# Reshaping a nanobody's interface with an AraC family regulator

The starting design is a nanobody (VHH) modelled against an AraC family transcriptional regulator from Bacillota, possibly just one domain of that protein. Every structure and binding outcome here is a computational prediction, and none comes from an assay.

Target sequence: MLRCFKNITGQSPFEYLKNYRLRNTAYMIKNTSDSINAICGLCGFDDHSYFSKAFKEAYGCSPRDFRK

Starting nanobody: QVQLQESGGGLVQAGGSLRLSCAASERTFSIPLMGWFRQGPGKEREFAAAINDTGDFIYYADSVKGRFTISRDNDKNTVYLQMNSLKPDDTAVYYCAAESPRKFSGSNEESVFGYWGQGTQVTVSS

Folding the sequences together gives this model.
């Protein structure tokens, strides 16, 4: 993949941790029955609007749409 | 809950090298992100370097790129900062820091770190 090395060298620690936590949310959305609101808090986001926006930016769809 | 202890600071001539160590009290795989900050005389504390638990994410501040190398030994619960080509401007208290489970409320590198060591003094003489 052409971008793997650049992503490693281009991400700030804040961006790295944000994306790490979003990956955890995506896993839980697909593999558990927990509510989106519960998953948001469990994975380290305290603002649901911010979470939904960040998730959509990363995954191309809302957390709700991602579940199905 | 995480306790961090730095070591390896001291007095060194310009152009010299030092290696700092930071021992963590938690098991290595439970600390996804660790890093180093520094605070020079009369300056704000600034980010220097960070490394993740597997070592495949490493990030440096521009001021230390190419001279400092961060590394991690998860078996010893220890993070290292190898500092080469030291300059008088590198004189600072160096702090080890670890990611905490805090929810996001900020947008800079310091906001992701919630556990801090006491610091170790590095003095670079000309």
């Amino acid at each position: 993949m052409l971008r793997c090395f650049k992503n490693i060298t281009g991400q700030s620690p804040f961006e790295y941790l944000k994306n790490y936590r979003l990956r955890n949310t995506a896993y839980m959305i697909k593999n558990t029955s927990d509510s989106i609101n519960a998953i948001c808090g469990l994975c380290g986001f305290d603002d649901h609007s911010y979470f939904s926006k960040a998730f959509k930016e990363a995954y191309g769809c809302s957390p709700r749409d991602f579940r199905k | 809950q995480v306790q961090l202890q730095e070591s390896g600071g001291g007095l060194v001539q310009a152009g010299g090298s030092l290696r700092l160590s930071c021992a963590a009290s938690e098991r290595t795989f439970s600390i996804p992100l660790m890093g180093w900050f520094r605070q020079g005389p009369g300056k704000e504390r600034e980010f220097a370097a960070a490394i993740n638990d597997t070592g495949d994410f490493i990030y440096y501040a521009d001021s230390v790129k190419g001279r400092f190398t961060i590394s991690r030994d998860n078996d010893k619960n220890t993070v290292y900062l190898q500092m080469n080509s030291l300059k008088p401007d590198d004189t600072a208290v160096y702090y080890c820091a670890a990611e905490s489970p805090r929810k996001f409320s900020g947008s800079n590198e310091e906001s992701v770190f919630g556990y801090w060591g006491q610091g170790t003094q590095v003095t670079v003489s000309s």

Residues are numbered sequentially along each chain, not by an antibody scheme.

The nanobody sits across a target helix running through Pro13, Phe14, Tyr16, Leu17, Lys18, Tyr20 and Arg21. In CDR1, Pro32 meets target Tyr20, and Leu33 meets Pro13 and Tyr16. Framework Phe47 and CDR2's Ala50, Phe57 and Tyr59 gather around target Pro13, the last two also reaching the loop before it, while binder Asn52 hydrogen bonds to Tyr16.

In CDR3, Glu99 forms a salt bridge with target Arg21. Binder Phe104 settles between the helix and the target's Gly44–Asp46 loop, and binder Val112 rests against Phe14 and Leu17.

Each variant is made from the baseline, the best design so far, and compared with it.

## Phe57Ile

Predicted affinity decreases with Phe57Ile in CDR2. The original ring lies against target Gln11, Pro13 and Tyr16, where the loop enters the helix. The isoleucine variant cannot be placed reliably, so its contacts are unknown, but a short, branched side chain plausibly covers this surface less well.

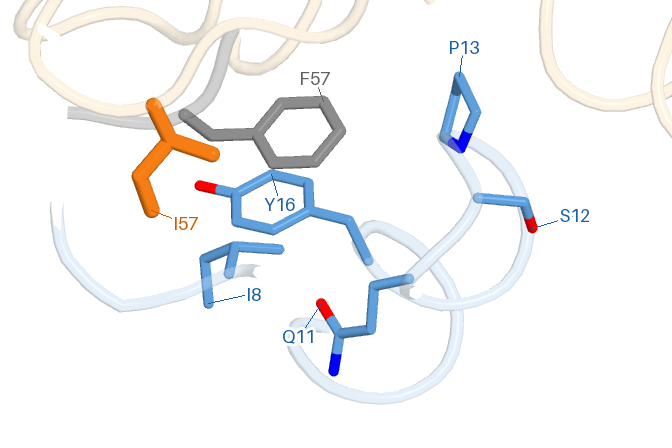
Phe57Ile near target Gln11, Pro13 and Tyr16, with the old side chain in gray, the new one in orange and target residues in blue. Only one of the repeated predictions is pictured each time, with dashes for its possible hydrogen bonds; some don't hold up in repeat predictions, and the text doesn't count them.

## Phe57Met and Gly106Asn

Together, Phe57Met and Gly106Asn are expected to hurt binding. Methionine replaces the rigid ring with a flexible chain, while asparagine restricts a CDR3 glycine that has no consistent target contact. The modelled arrangement is again uncertain, and either substitution could be responsible.

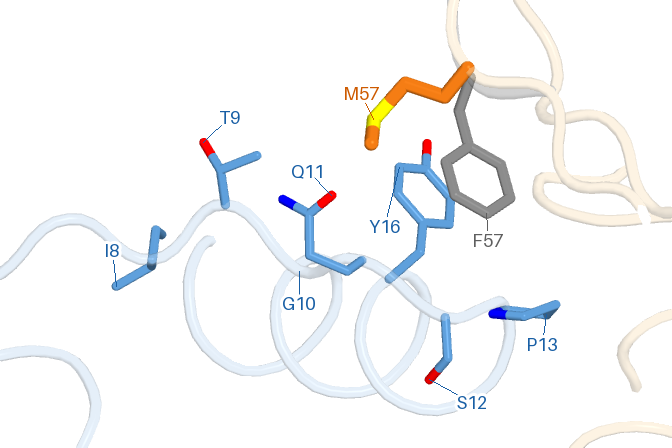
Phe57Met beside target Gln11, Ser12, Pro13 and Tyr16.

## Ser100Asp

Ser100Asp in CDR3 scores level with the baseline. Both residues hydrogen bond to target Arg21 through their backbone, and the new carboxylate forms no salt bridge. Nearby, binder Lys103 takes over Arg102's backbone bond to Arg21 but loses contact with target Gly44 and Phe45. These changes may cancel out, and the starting design remains the baseline.

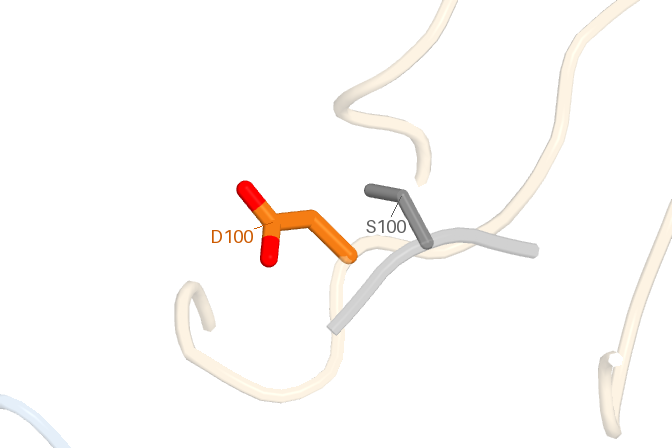
Ser100Asp, with no target residue close enough to be drawn.

## Pro32Ile and Phe57Tyr

Predicted affinity increases when Pro32Ile is combined with Phe57Tyr. In CDR1, isoleucine keeps proline's contact with target Tyr20 and also reaches Leu17. Tyrosine keeps an aromatic ring against target Gln11 and Tyr16, and adds hydrogen bonds to the backbone of Gln11 and Ser12. Binder Phe113 also comes into contact with Pro13.

A hydroxyl suits a loop with exposed backbone groups, and isoleucine suits a nonpolar helix face, so either could contribute. Both are carried into the new baseline.

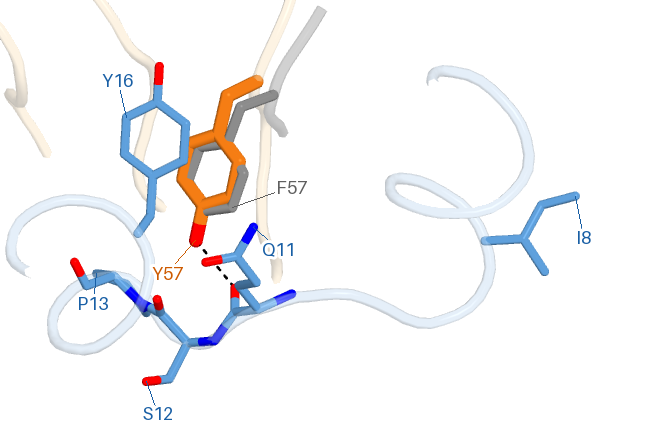
Phe57Tyr with target Gln11, Ser12, Pro13 and Tyr16.

## Phe104Leu

Phe104Leu in CDR3 is predicted to be tolerated. Leucine retains the contacts with target Phe14, Lys18, Arg21 and Phe45, along with the backbone bonds to Gly44 and Asp46. It no longer reaches Leu17, and binder Ala50 loses touch with Pro13. A sizeable aliphatic side chain apparently fills this pocket adequately, but it offers no gain, so phenylalanine stays.

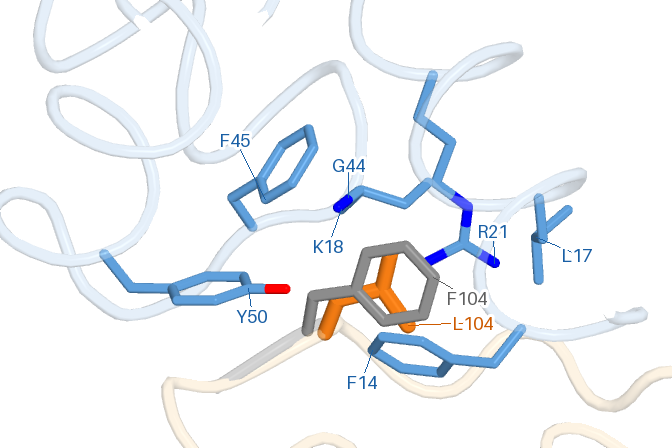
Phe104Leu among target Phe14, Leu17, Lys18, Arg21 and Phe45.

## Asn52Trp and Ser100Asp

Pairing Asn52Trp with Ser100Asp leaves predicted affinity essentially unchanged. Tryptophan gives up asparagine's hydrogen bond to target Tyr16 and spreads across Tyr16, Leu17 and Tyr20. Binder Leu33 loses its contacts with Pro13 and Tyr16, perhaps crowded out by the large ring.

Asp100 keeps its backbone bond to target Arg21, and Lys103 again replaces Arg102 there. The backbones of binder Phe104 and Gly106 gain bonds to target Asp46 and Tyr50, respectively. The pair is not kept.

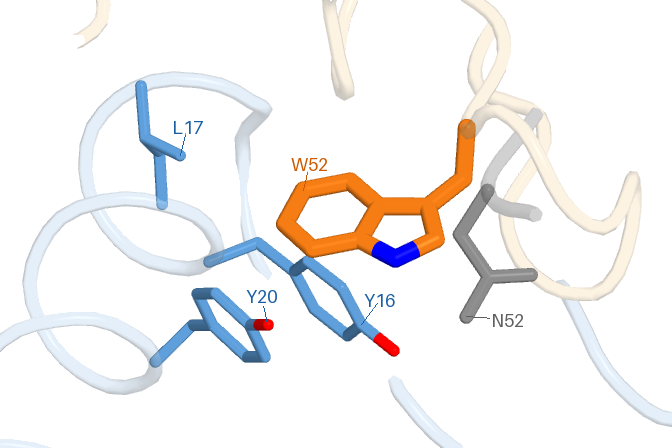
Asn52Trp against target Tyr16, Leu17 and Tyr20.

## Ser100Asp with Ile32 and Tyr57 in place

Ser100Asp alone, on this baseline, is predicted to be advantageous. Its own contact is still the backbone bond to target Arg21, and Lys103 again replaces Arg102 there while leaving Gly44. The Phe104 backbone switches its bond from the backbone of target Asp46 to the side chain, and binder Glu109 reaches Pro13.

The benefit seems indirect, perhaps from a resettling of CDR3. It also depends on context, since the same substitution was neutral in the starting design. The comparison further suggests that Trp52 offset the gain in the previous variant. Asp100 joins the baseline.

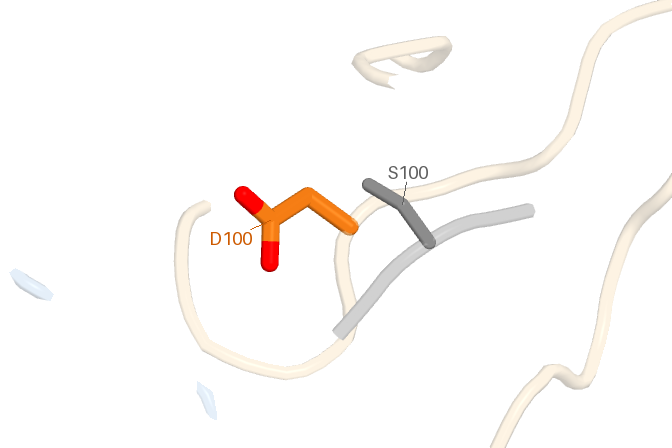
Ser100Asp, shown without target residues because none lies near enough.

## Asn52Ile and Asn108Ser

The variant carrying Asn52Ile and Asn108Ser scores below the baseline. Isoleucine still touches target Tyr16 but cannot hydrogen bond to it. In CDR1, Ile32 loses target Leu17 and Leu33 loses Tyr16. CDR3 position 108 only grazes target Phe14 with either residue. This makes position 52 the likelier cause, although the two substitutions are not tested separately.

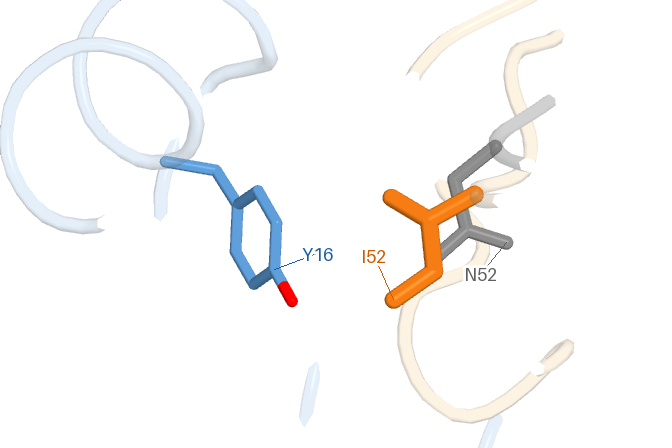
Asn52Ile next to target Tyr16.

## Leu33Trp

Predicted affinity decreases sharply with Leu33Trp in CDR1. Leucine nestles against target Pro13, Tyr16 and Leu17, in the middle of the helix face. With tryptophan, no dependable binding arrangement emerges. The much larger side chain probably cannot fit this space.

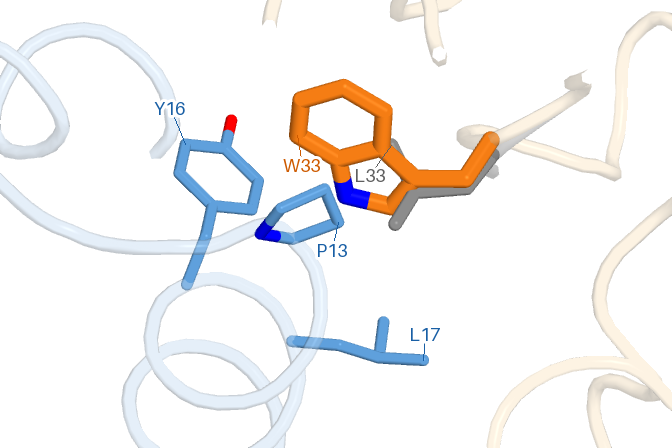
Leu33Trp facing target Pro13, Tyr16 and Leu17.

## Pro101Lys

Pro101Lys in CDR3 makes no appreciable difference to predicted binding. Proline and lysine both only brush target Arg21 and Gly44, and elsewhere binder Ile32 slips away from Leu17. The position seems peripheral enough to accept a flexible, charged residue. The baseline keeps its proline.

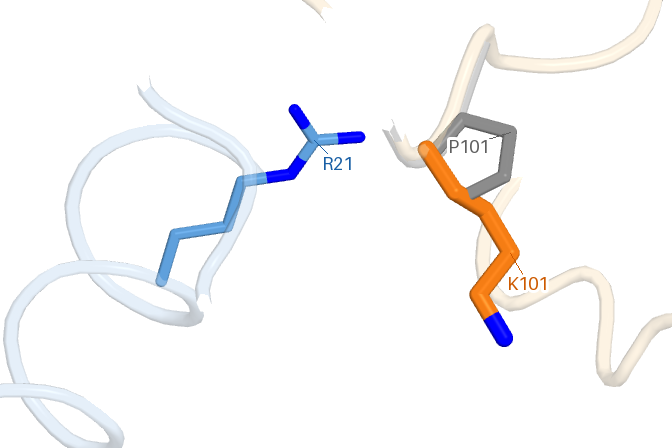
Pro101Lys near target Arg21.

## Lys103Asn

Lys103Asn, also in CDR3, is expected to hurt binding. Asparagine keeps both the backbone bond to target Arg21 and the contact with Asp46, so the contacts do not explain the drop. Lysine's positive charge may complement acidic Asp46, although no salt bridge is modelled.

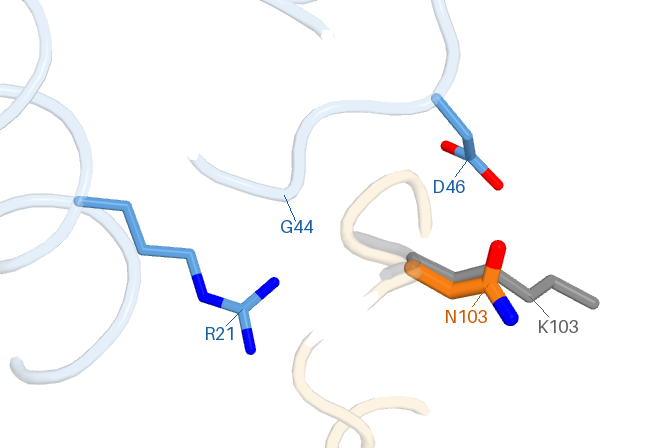
Lys103Asn with target Arg21, Gly44 and Asp46.

## Tyr57Ile

Tyr57Ile scores far below the baseline. Isoleucine keeps only the contact with target Tyr16, giving up Gln11, Pro13 and the hydrogen bonds to the loop backbone. Binder Tyr59 also loses Gln11, and Glu109 loses a hydrogen bond to target Ser12. A new contact between binder Ile32 and Tyr16 does not compensate. Isoleucine has now fared worse than both aromatic residues here, suggesting that the ring's reach and shape matter.

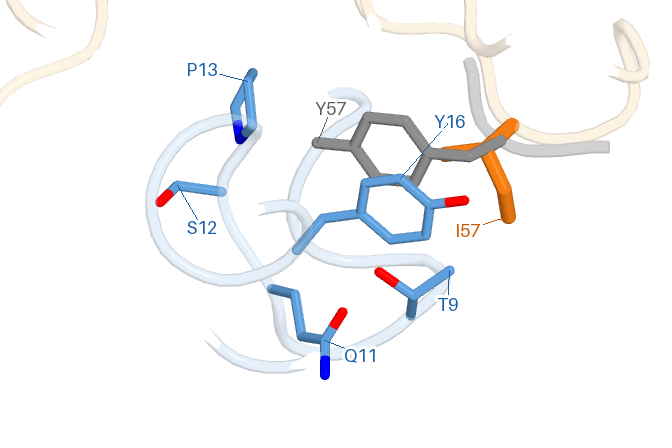
Tyr57Ile beside target Gln11, Ser12, Pro13 and Tyr16.

## Ala50Leu and Tyr59Phe

In CDR2, Ala50Leu with Tyr59Phe is predicted to be severely damaging. Both new residues still touch target Pro13, but Phe59 no longer reaches Gln11 or Ser12. Binder Phe47 loses Pro13 and Tyr57 loses its bond to Ser12, though Lys103 gains a backbone bond to target Gly44. Leucine may overcrowd the cluster around Pro13, the missing hydroxyl may loosen the fit to the loop, or both may apply.

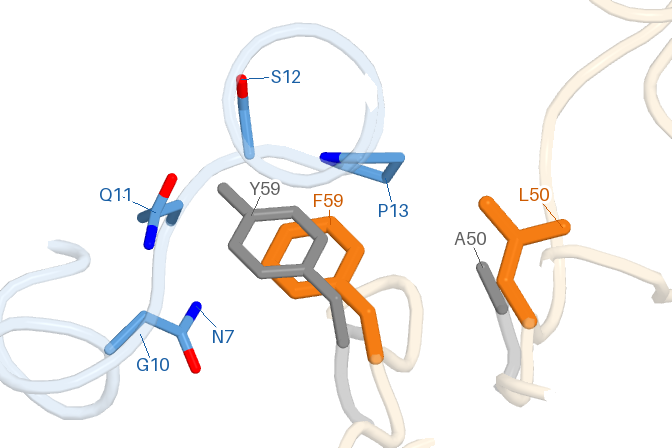
Ala50Leu and Tyr59Phe around target Gln11, Ser12 and Pro13.

## Phe104Val and Ser105Phe

Predicted affinity decreases steeply when Phe104Val accompanies Ser105Phe. The pose shifts, and Val104 touches only target Gly44 and Asp46. Position 105, which merely skimmed Phe14 as serine, now fills the pocket formed by target Phe14, Leu17, Lys18, Arg21, Phe45 and Tyr50, and makes the backbone bonds to Gly44 and Asp46.

Binder Val112 gains Leu17, but Ala50 loses Pro13, Lys103 loses Asp46 and Glu109 loses its bond to Ser12. Filling the pocket from the neighboring position appears to come at the expense of the wider fit.

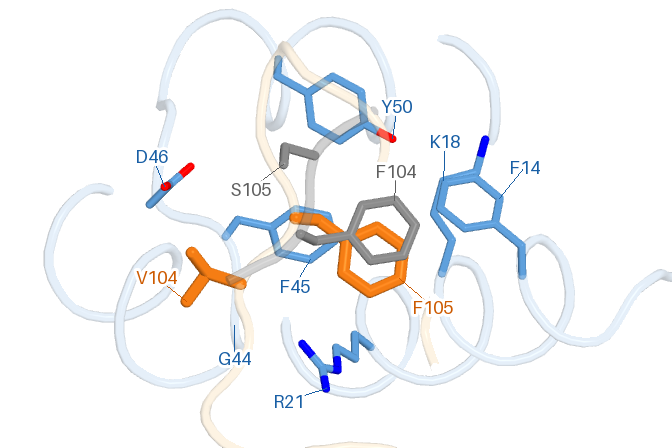
Phe104Val and Ser105Phe near target Phe14, Arg21, Gly44, Phe45 and Asp46.

## Phe104Ser and Ser105Thr

Phe104Ser with Ser105Thr is expected to hurt binding greatly. Ser104 hydrogen bonds to target Asp46, while Thr105 touches Lys18 and Phe45 and bonds to Arg21 and the Gly44 backbone. Neither reaches Phe14, Leu17 or Tyr50. Elsewhere, binder Val112 and Phe113 gain contacts, while Ile32 and Lys103 lose some.

Given that leucine was tolerated at 104, the likely problem is lost hydrophobic bulk, which these hydrogen bonds do not replace.

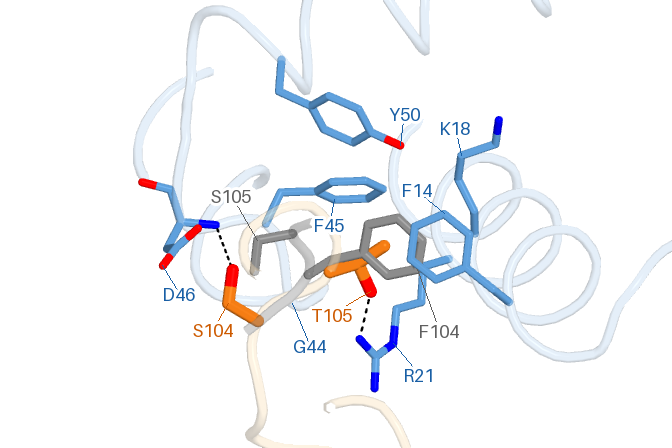
Phe104Ser and Ser105Thr with target Lys18, Arg21, Gly44, Phe45 and Asp46.

## Leu33Phe

With Leu33Phe, the design scores far below the baseline. Phenylalanine touches the same target residues as leucine, Pro13, Tyr16 and Leu17, so the contacts alone give no reason. Taken with the tryptophan variant, the result suggests that this site is too tight for an aromatic ring.

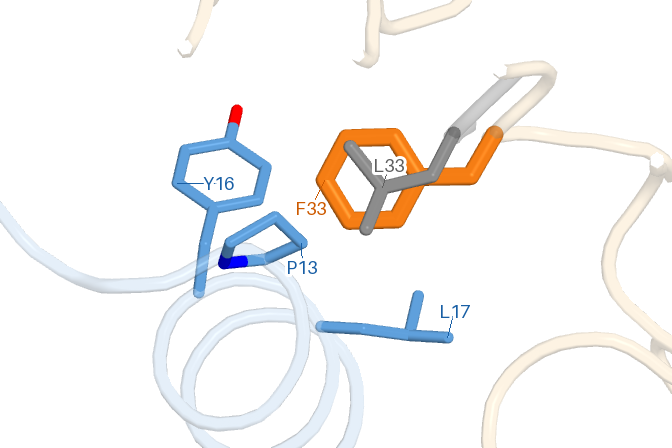
Leu33Phe against target Pro13, Tyr16 and Leu17.

## Val112Phe

Predicted affinity increases with Val112Phe in CDR3. In the baseline, valine touches only target Phe14, whereas phenylalanine spans Pro13, Phe14 and Leu17. Binder Lys103 and Phe104 also gain bonds to the backbone of Gly44 and Asp46, respectively. Ile32 loses Leu17, and Glu109 loses Ser12 and Pro13. The ring probably covers nonpolar surface that valine leaves exposed, and it is carried forward.

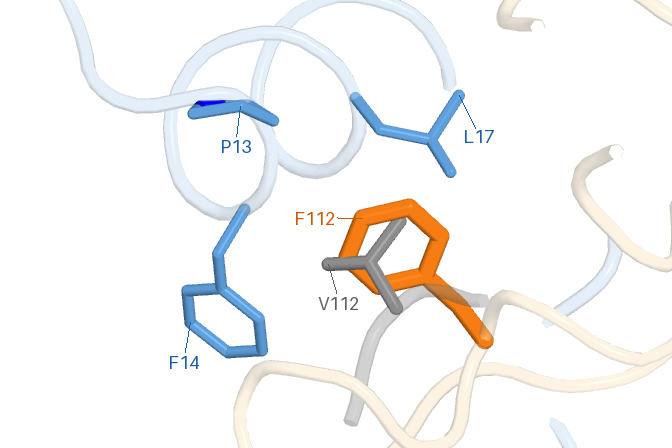
Val112Phe across target Pro13, Phe14 and Leu17.

## The resulting design and the target's preferences

The best design combines Pro32Ile, Phe57Tyr, Ser100Asp and Val112Phe. It scores far above the starting nanobody, though its predicted interface is only moderately confident.

Final nanobody: QVQLQESGGGLVQAGGSLRLSCAASERTFSIILMGWFRQGPGKEREFAAAINDTGDYIYYADSVKGRFTISRDNDKNTVYLQMNSLKPDDTAVYYCAAEDPRKFSGSNEESFFGYWGQGTQVTVSS

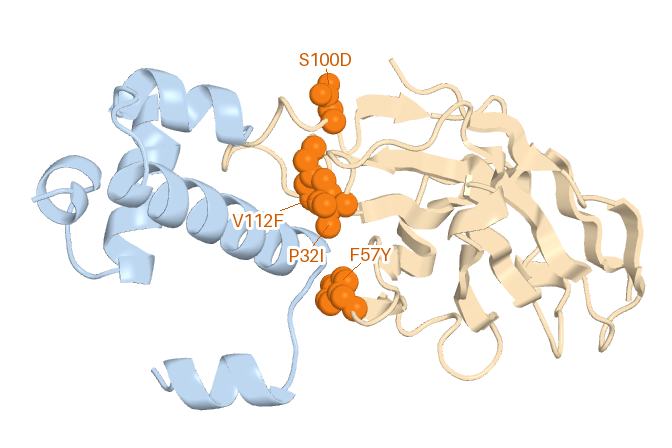
The whole final complex, with the target in pale blue, the binder in pale orange and the side chains that differ from the start as orange spheres.

The predictions favor well-fitted hydrophobic cover over the target's Pro13, Phe14, Tyr16 and Leu17. That means leucine at binder position 33 and phenylalanine at 112. Position 104 calls for a large nonpolar residue, phenylalanine or leucine, in the pocket beside target Phe45.

At the edges, the predictions favor polar groups that meet specific partners. Binder position 57 suits an aromatic ring, with tyrosine also bonding to the target's Gln11–Ser12 backbone. Its gain is seen only alongside Ile32, which rests on target Tyr20. The best design also keeps Asn52 bonded to Tyr16, Glu99 paired with Arg21, and Lys103 beside Asp46. Asp100 is expected to help in the presence of Ile32 and Tyr57, while position 101 accepts proline or lysine.

The predictions argue against aromatic rings at 33, isoleucine at 57 and asparagine at 103. They also disfavor the paired changes that shrink residue 104, move its ring to 105, or alter Ala50 and Tyr59 together. Extra bulk is favored where target surface appears left to cover, and is best avoided where the fit already looks snug.